Interface mutations in a nanobody against a RidA family protein

The starting design is a nanobody modelled with its CDR2 and CDR3 loops against a loop-rich surface of a RidA family protein from the Terrabacteria group. All structures and binding effects described here are computed, and none has been measured.

Target: MRREVNAKEASIGSGPYSQAIKAANMLFVSGQGPLDERGAIVAGDIEAEARLTMDNIKAIVEAGGFAMDDVVKVGVYLADLADFDRFNAVYTTYFKGPYPARTCVEAGLDGIKVEIDAIACRDN

Starting design: QVQLVESGGGLVQAGGSLTLSCVASGRTDKIYIMGWFRQAPGKEREFVAAIYLVGGRTNYADSVKGRFTISRDDAKNTVYLQMNSLKPEETAVYYCAASLDWRGARRPRRYAYWGQGTQVTVSS

Folding the sequences together gives this model.
């Protein structure tokens, strides 16, 4: 059975999507942005936005009963691929290893520099 | 669930000013963004300005920056568009819109609720 997961530390969206869905031994995390707990965009440089976005991912993963080392897939969406190396410098600090499978692409983001989704999975 | 009512449209001479108002009612606690769009005859609906209700961040179309100001009065659930130095090409129906999502402030398809529109006519 699938269950909704909500982390209070991360913004709870009100669109037609859940913050995350837990099904069996997997957690599917909706795209997160650099939003504070009240849902305000906290604009900054790519490092600041990446940190807040990854912190939101981490909060949701932990609320689902998983750890960041359980993350197996990450989608990264950058407003500008020129930010790729600076983004990676922040991103790598969230994982001990091995890193999750990843897609990183440029996307038409509006008012933010980065959006990230994730899938966590744990063996029984 | 959310109703939007615009007012303040009318006829104004080129170079003049006009203030539009949009009153929101219903389930307004879920609104993230209030926006203004306009549509001239035979043209597509275009973005004018938006305000994020959490944090107060604003966003303007390039064509109106420095002349138009979006603001809000939380006590009245009202958003205003102050339009200064109006040009004849700004003649259009102006629509207020509300989005329940933090993404896509400039994109009309991201807005779930729309007002009926108010006509602004700028004469030479």
């Amino acid at each position: 059975m699938r269950r909704e997961v909500n982390a209070k530390e991360a913004s709870i969206g009100s669109g037609p999507y859940s913050q995350a869905i837990k099904a069996a031994n997997m957690l599917f995390v909706s795209g997160q942005g650099p939003l504070d707990e009240r849902g305000a965009i906290v604009a900054g440089d790519i490092e600041a936005e990446a940190r807040l976005t990854m912190d939101n991912i981490k909060a949701i993963v932990e609320a689902g009963g998983f750890a960041m080392d359980d993350v197996v897939k990450v989608g990264v969406y950058l407003a500008d691929l020129a930010d790729f190396d600076r983004f990676n410098a922040v991103y790598t600090t969230y994982f001990k290893g091995p890193y999750p499978a990843r897609t990183c692409v440029e996307a038409g983001l509006d008012g933010i520099k980065v959006e990230i989704d994730a899938i966590a999975c744990r063996d029984n | 669930q959310v109703q939007l009512v615009e007012s303040g449209g009318g006829l104004v001479q080129a170079g003049g000013s006009l203030t539009l108002s949009c009153v929101a009612s219903g389930r307004t606690d879920k609104i993230y963004i209030m926006g203004w769009f306009r549509q001239a005859p035979g043209k597509e609906r275009e973005f004018v300005a938006a305000i994020y209700l959490v944090g107060g961040r604003t966003n303007y179309a390039d064509s109106v920056k420095g002349r138009f100001t979006i603001s809000r009065d939380d006590a009245k659930n009202t958003v205003y568009l102050q339009m200064n130095s109006l040009k004849p090409e700004e003649t259009a129906v102006y629509y207020c819109a509300a989005s329940l999502d933090w993404r896509g402030a400039r994109r009309p398809r991201r807005y779930a609720y729309w007002g009926q529109g108010t006509q602004v006519t700028v004469s030479s």

Numbering is sequential along each chain, not by an antibody scheme. In CDR2, Y52 rests on target I41, V54 lies against target R38, G39 and A40, and R57 hydrogen-bonds to the target G111 backbone. In CDR3, W102 nestles among target Q32, G33, L35 and I112, while R103 forms a salt bridge with target E115. Each mutant is built on, and compared with, the best design so far, called the working design.

The first mutant combines Y32->W, A105->H and R106->Y. In CDR1, Y32 grazes target S14, and the backbones of both CDR3 residues hydrogen-bond to target D110. The mutant is predicted to perform worse than the working design. It has no reliable pose, so the cause is unclear, although larger rings may crowd the interface.

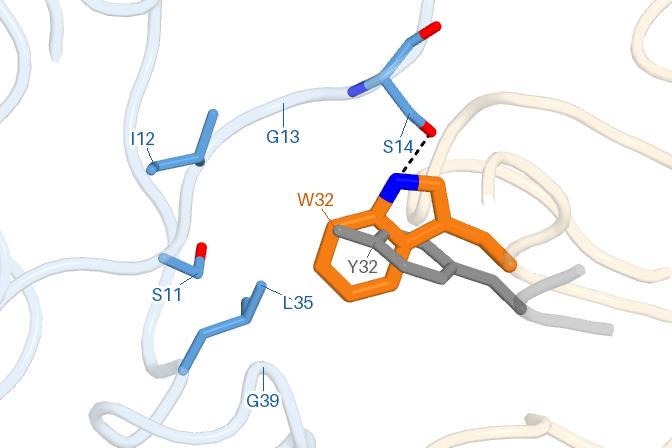
Y32->W near target S14, L35 and G39, with the old side chain gray, the new one orange and target residues blue. Only one of the repeated predictions is pictured each time, with dashes for its possible hydrogen bonds; some don't hold up in repeat predictions, and the text doesn't count them.

V54->A, G55->R and R107->A alter the valine on the target's R38–A40 loop and residues that brush target A40 and G108, respectively. For predicted binding, the combination is strongly detrimental. No pose is dependable. Alanine may leave a gap at 54 and arginine may not fit at 55, but their effects cannot be separated.

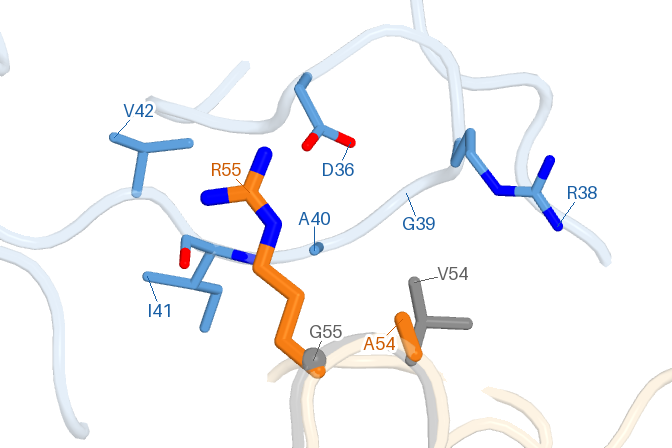
V54->A and G55->R beside target R38, G39 and A40, laid onto the earlier design's pose.

V54->N changes only the valine lying against that loop. It lowers predicted affinity sharply and leaves the pose uncertain. Asparagine is similar in size but polar, which suggests that this spot favors a nonpolar surface.

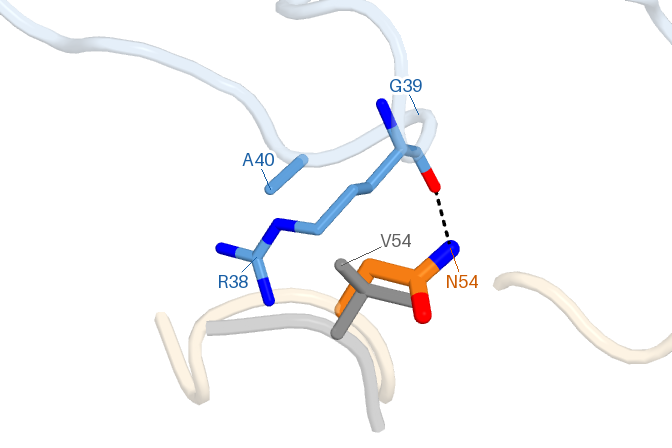
V54->N beside target R38, G39 and A40.

The next mutant pairs I33->T, at a CDR1 position without steady target contact, with R106->T, where arginine lies against target D110 and bonds to it through the backbone. It is predicted to outperform the working design. T106 keeps those contacts and adds a side-chain hydrogen bond to D110, while T33 stays out of contact. A short hydroxyl side chain may meet the carboxylate more readily than a flexible arginine, though neither mutation is tested alone. Both are carried forward.

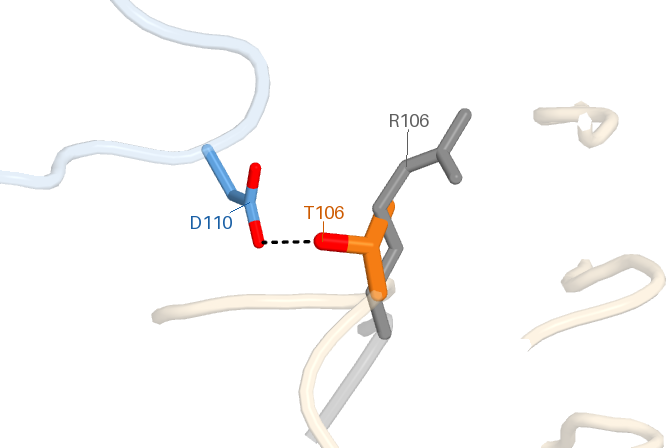
R106->T beside target D110.

V54->Y puts an aromatic ring in place of the valine, which now rests on target G39 and A40. The predicted effect is detrimental. Tyrosine touches the same residues, and backbone hydrogen bonds appear from binder K30 to target S14 and from binder L100 to target G15. These contacts do not explain the loss, but the ring may fit less well.

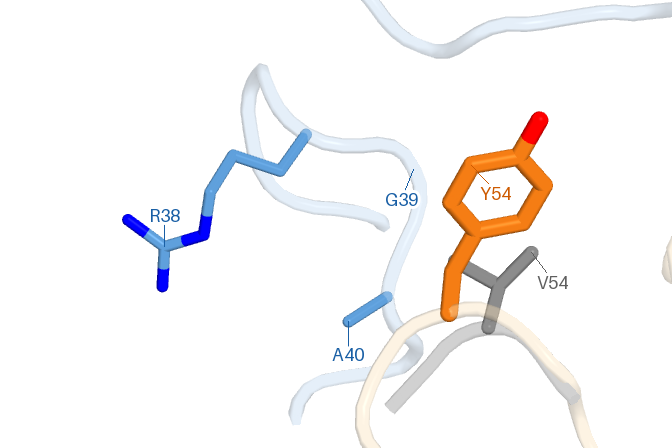
V54->Y beside target R38, G39 and A40.

V54->Y is next joined by A105->N and P108->E. Alongside the valine's loop contact, A105 has its backbone bond to target D110, and P108 has no steady partner. Together they lower computed affinity. Each position keeps its former contacts, with N105 adding none, and the tyrosine alone could account for the decline.

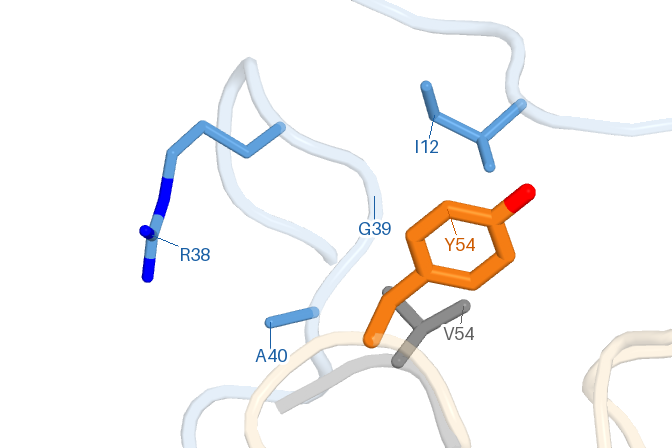
V54->Y near target I12, R38, G39 and A40.

Y52->N replaces the CDR2 ring that rests on target I41. This form is predicted to bind better than the working design and is adopted. N52 only skims I41, but binder R57 now lies against target G111, and binder R107 hydrogen-bonds to the target G108 backbone. The smaller residue may allow these contacts to settle into place.

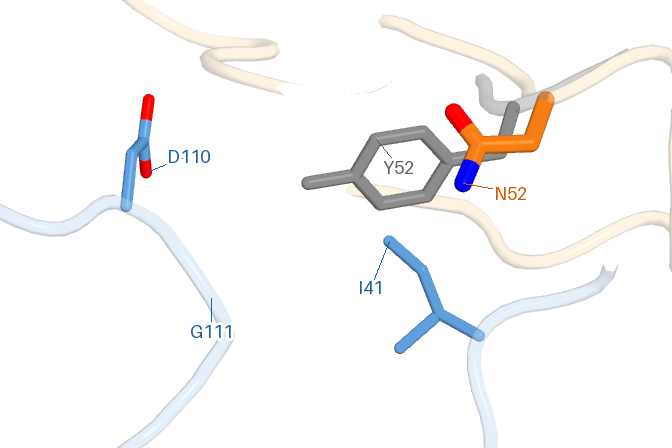
Y52->N near target I41, D110 and G111.

N52->H, V54->Y and A105->N change the residues touching target I41, G39–A40 and D110, respectively. The set is detrimental to modelled binding. H52 sits more firmly on I41, Y54 keeps the loop contact, and the backbone bond from binder L100 to target G15 reappears. However, N105 only grazes D110, and binder T106 no longer packs against it. A weaker hold on that aspartate may be the cost.

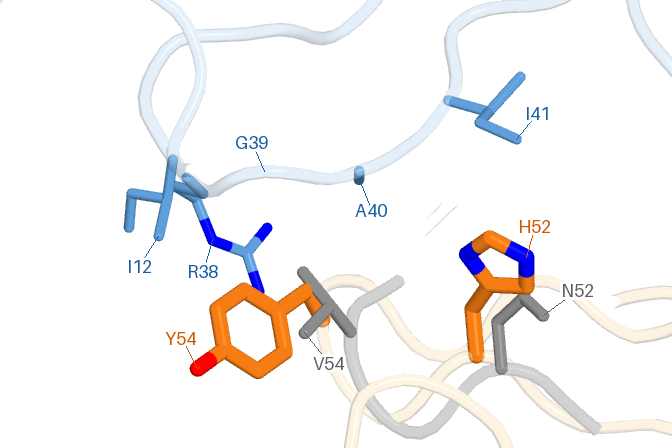
V54->Y and N52->H along target R38, G39, A40 and I41.

V54->T, T106->I and R107->S alter the contact with target G39 and A40, the hydroxyl bonded to target D110, and the arginine bonded to target G108. Predicted affinity falls steeply, and no credible pose emerges. Isoleucine cannot supply the side-chain bond, serine probably cannot reach G108, and threonine makes position 54 more polar; any of these may contribute.

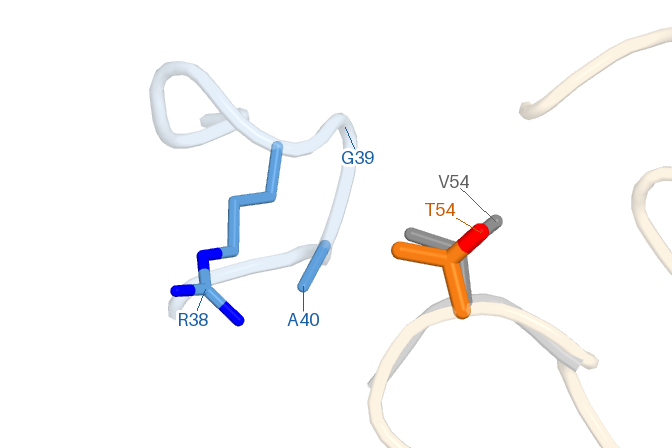
V54->T beside target R38, G39 and A40.

Another mutant carries V54->Q, L100->Q and G104->Y. Besides the valine's loop contact, L100 bonds through its backbone to target S14, and G104 lightly touches target D110. It is expected to perform far worse than the working design. Its placement is unresolved, but two nonpolar side chains have become polar, and a ring may lack room at 104.

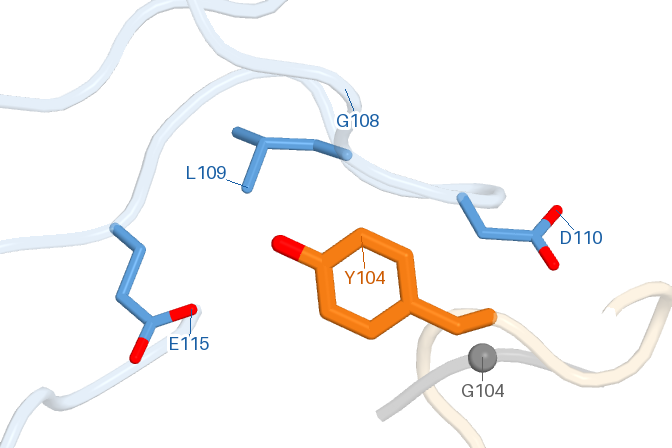
G104->Y near target L109, D110 and E115, laid onto the earlier design's pose.

V54->Y returns alone, again replacing the contact with target G39 and A40, now with asparagine at binder position 52. The prediction is strongly detrimental, with no trustworthy pose. The penalty is larger than with Y52 present, suggesting that these nearby CDR2 positions influence each other.

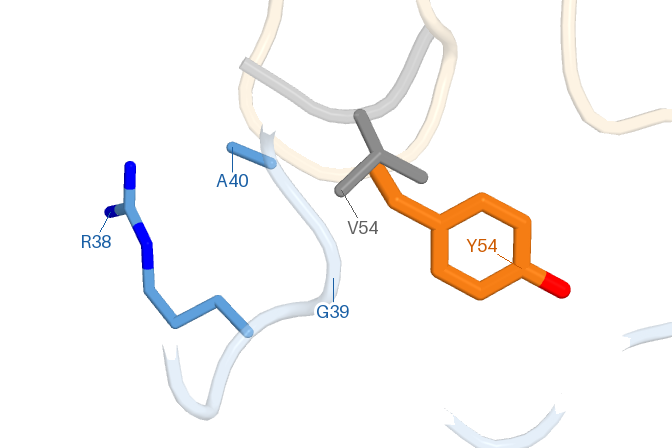
V54->Y next to target R38, G39 and A40.

N52->E, L100->F and R103->P affect the light touch on target I41, the backbone bond to target S14, and the arginine that bonds to target Y17, G31 and E115. They greatly lower predicted affinity, and the pose is undetermined. Proline cannot form the salt bridge and constrains the CDR3 backbone, making it a likely but unproven cause.

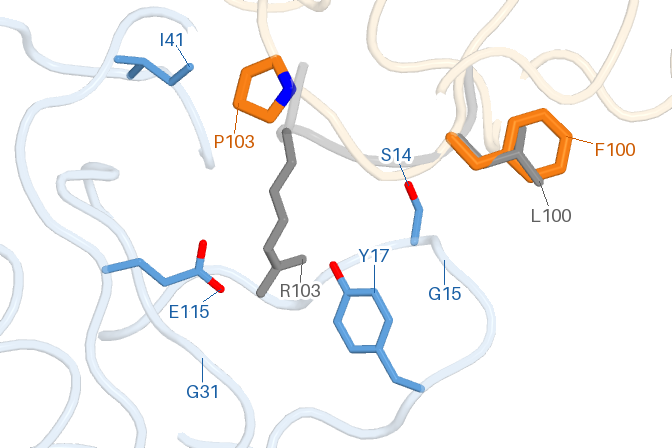
R103->P and L100->F near target S14, Y17, G31 and E115, laid onto the earlier design's pose.

Y32->Q, R103->K and R107->S come next. Y32 by now lies on target G39 and bonds to its backbone, while the arginines engage target Y17, G31 and E115, and target G108, respectively. The mutant is predicted to bind far worse than the working design and has no settled pose. Lysine keeps the charge but lacks arginine's spread of hydrogen-bond donors, though the other mutations could matter as much.

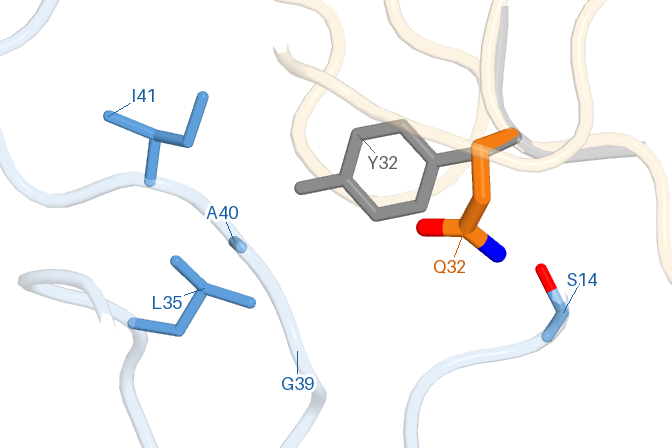
Y32->Q near target L35, G39 and A40, laid onto the earlier design's pose.

V54->Y and A105->N together replace the valine on target G39 and A40 and the alanine backbone-bonded to target D110. The pair is strongly detrimental to computed binding. Y54 only brushes target R38, G39 and A40, and N105 keeps just the backbone bond. Asparagine apparently cannot offset a poorly seated ring.

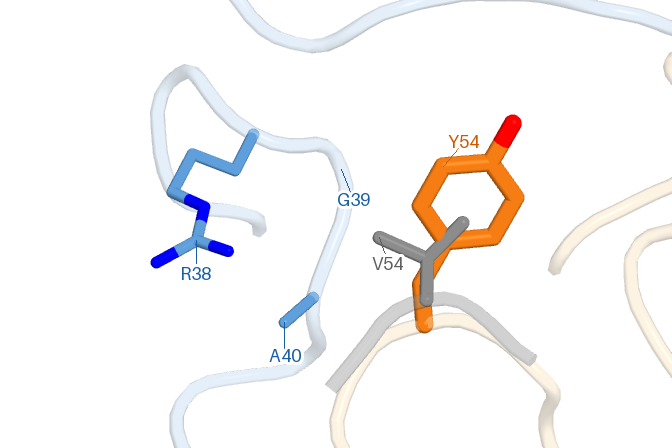
V54->Y alongside target R38, G39 and A40.

N52->H, G104->A and A105->N change a light contact with target I41, a light contact with target D110, and the backbone bond to D110. They raise predicted affinity, and all are kept. H52 still only skims I41, and A104 has no steady contact. N105 now packs against D110 and hydrogen-bonds to both its side chain and its backbone, and binder R107 also leans on it. This closer hold may outweigh the contacts lost between binder R57, D101 and W102 and target G111, Y17 and E115, respectively. No mutation can be credited alone, since N105 makes these bonds only here, with V54 retained and A104 next door.

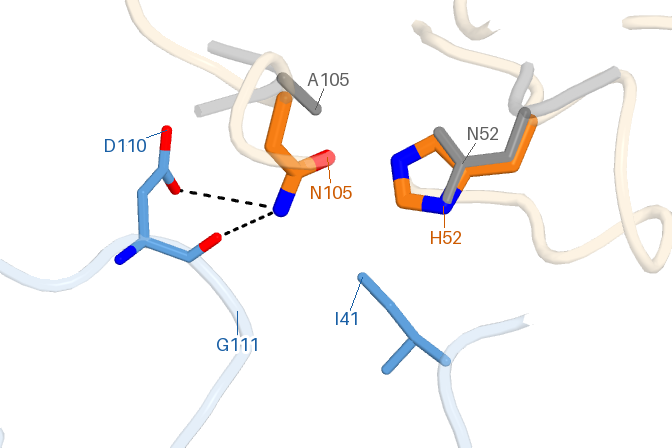
A105->N and N52->H near target I41, D110 and G111.

This mutant is the best design overall, differing from the start by I33->T, Y52->H, G104->A, A105->N and R106->T. It is predicted to bind far better than the starting design, with moderate confidence in the modelled interface.

Final design: QVQLVESGGGLVQAGGSLTLSCVASGRTDKIYTMGWFRQAPGKEREFVAAIHLVGGRTNYADSVKGRFTISRDDAKNTVYLQMNSLKPEETAVYYCAASLDWRANTRPRRYAYWGQGTQVTVSS

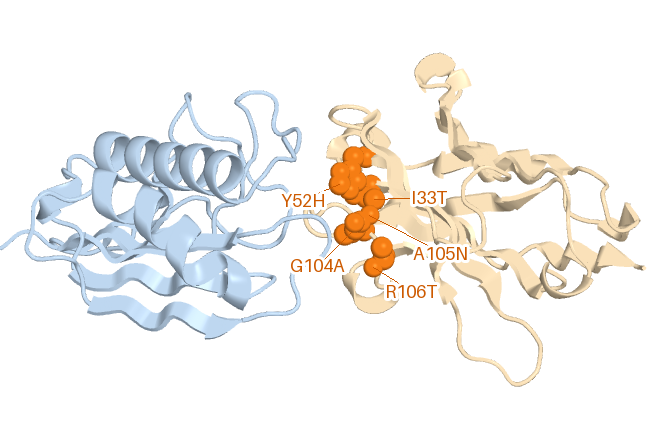
The final complex, with the target pale blue, the binder pale orange and side chains that differ from the start as orange spheres.

For this target, the predictions favor short polar side chains at binder positions 105 and 106 around target D110, and a compact, nonpolar valine at 54 against target G39 and A40. Position 52 does better with asparagine than tyrosine and accommodates histidine. The best design also retains R103 at target Y17, G31 and E115, R107 at target G108, R57 at target I41 and G111, Y32 on target G39, L100 on target S14, and the W102 ring against target L35 and I112. Of these, R57 and W102 are never mutated and the rest change only in combinations, so their individual importance is inferred. The predictions argue against tyrosine or a polar residue at 54 and, less directly, against replacing R103 or R107 or placing rings at 104 to 106.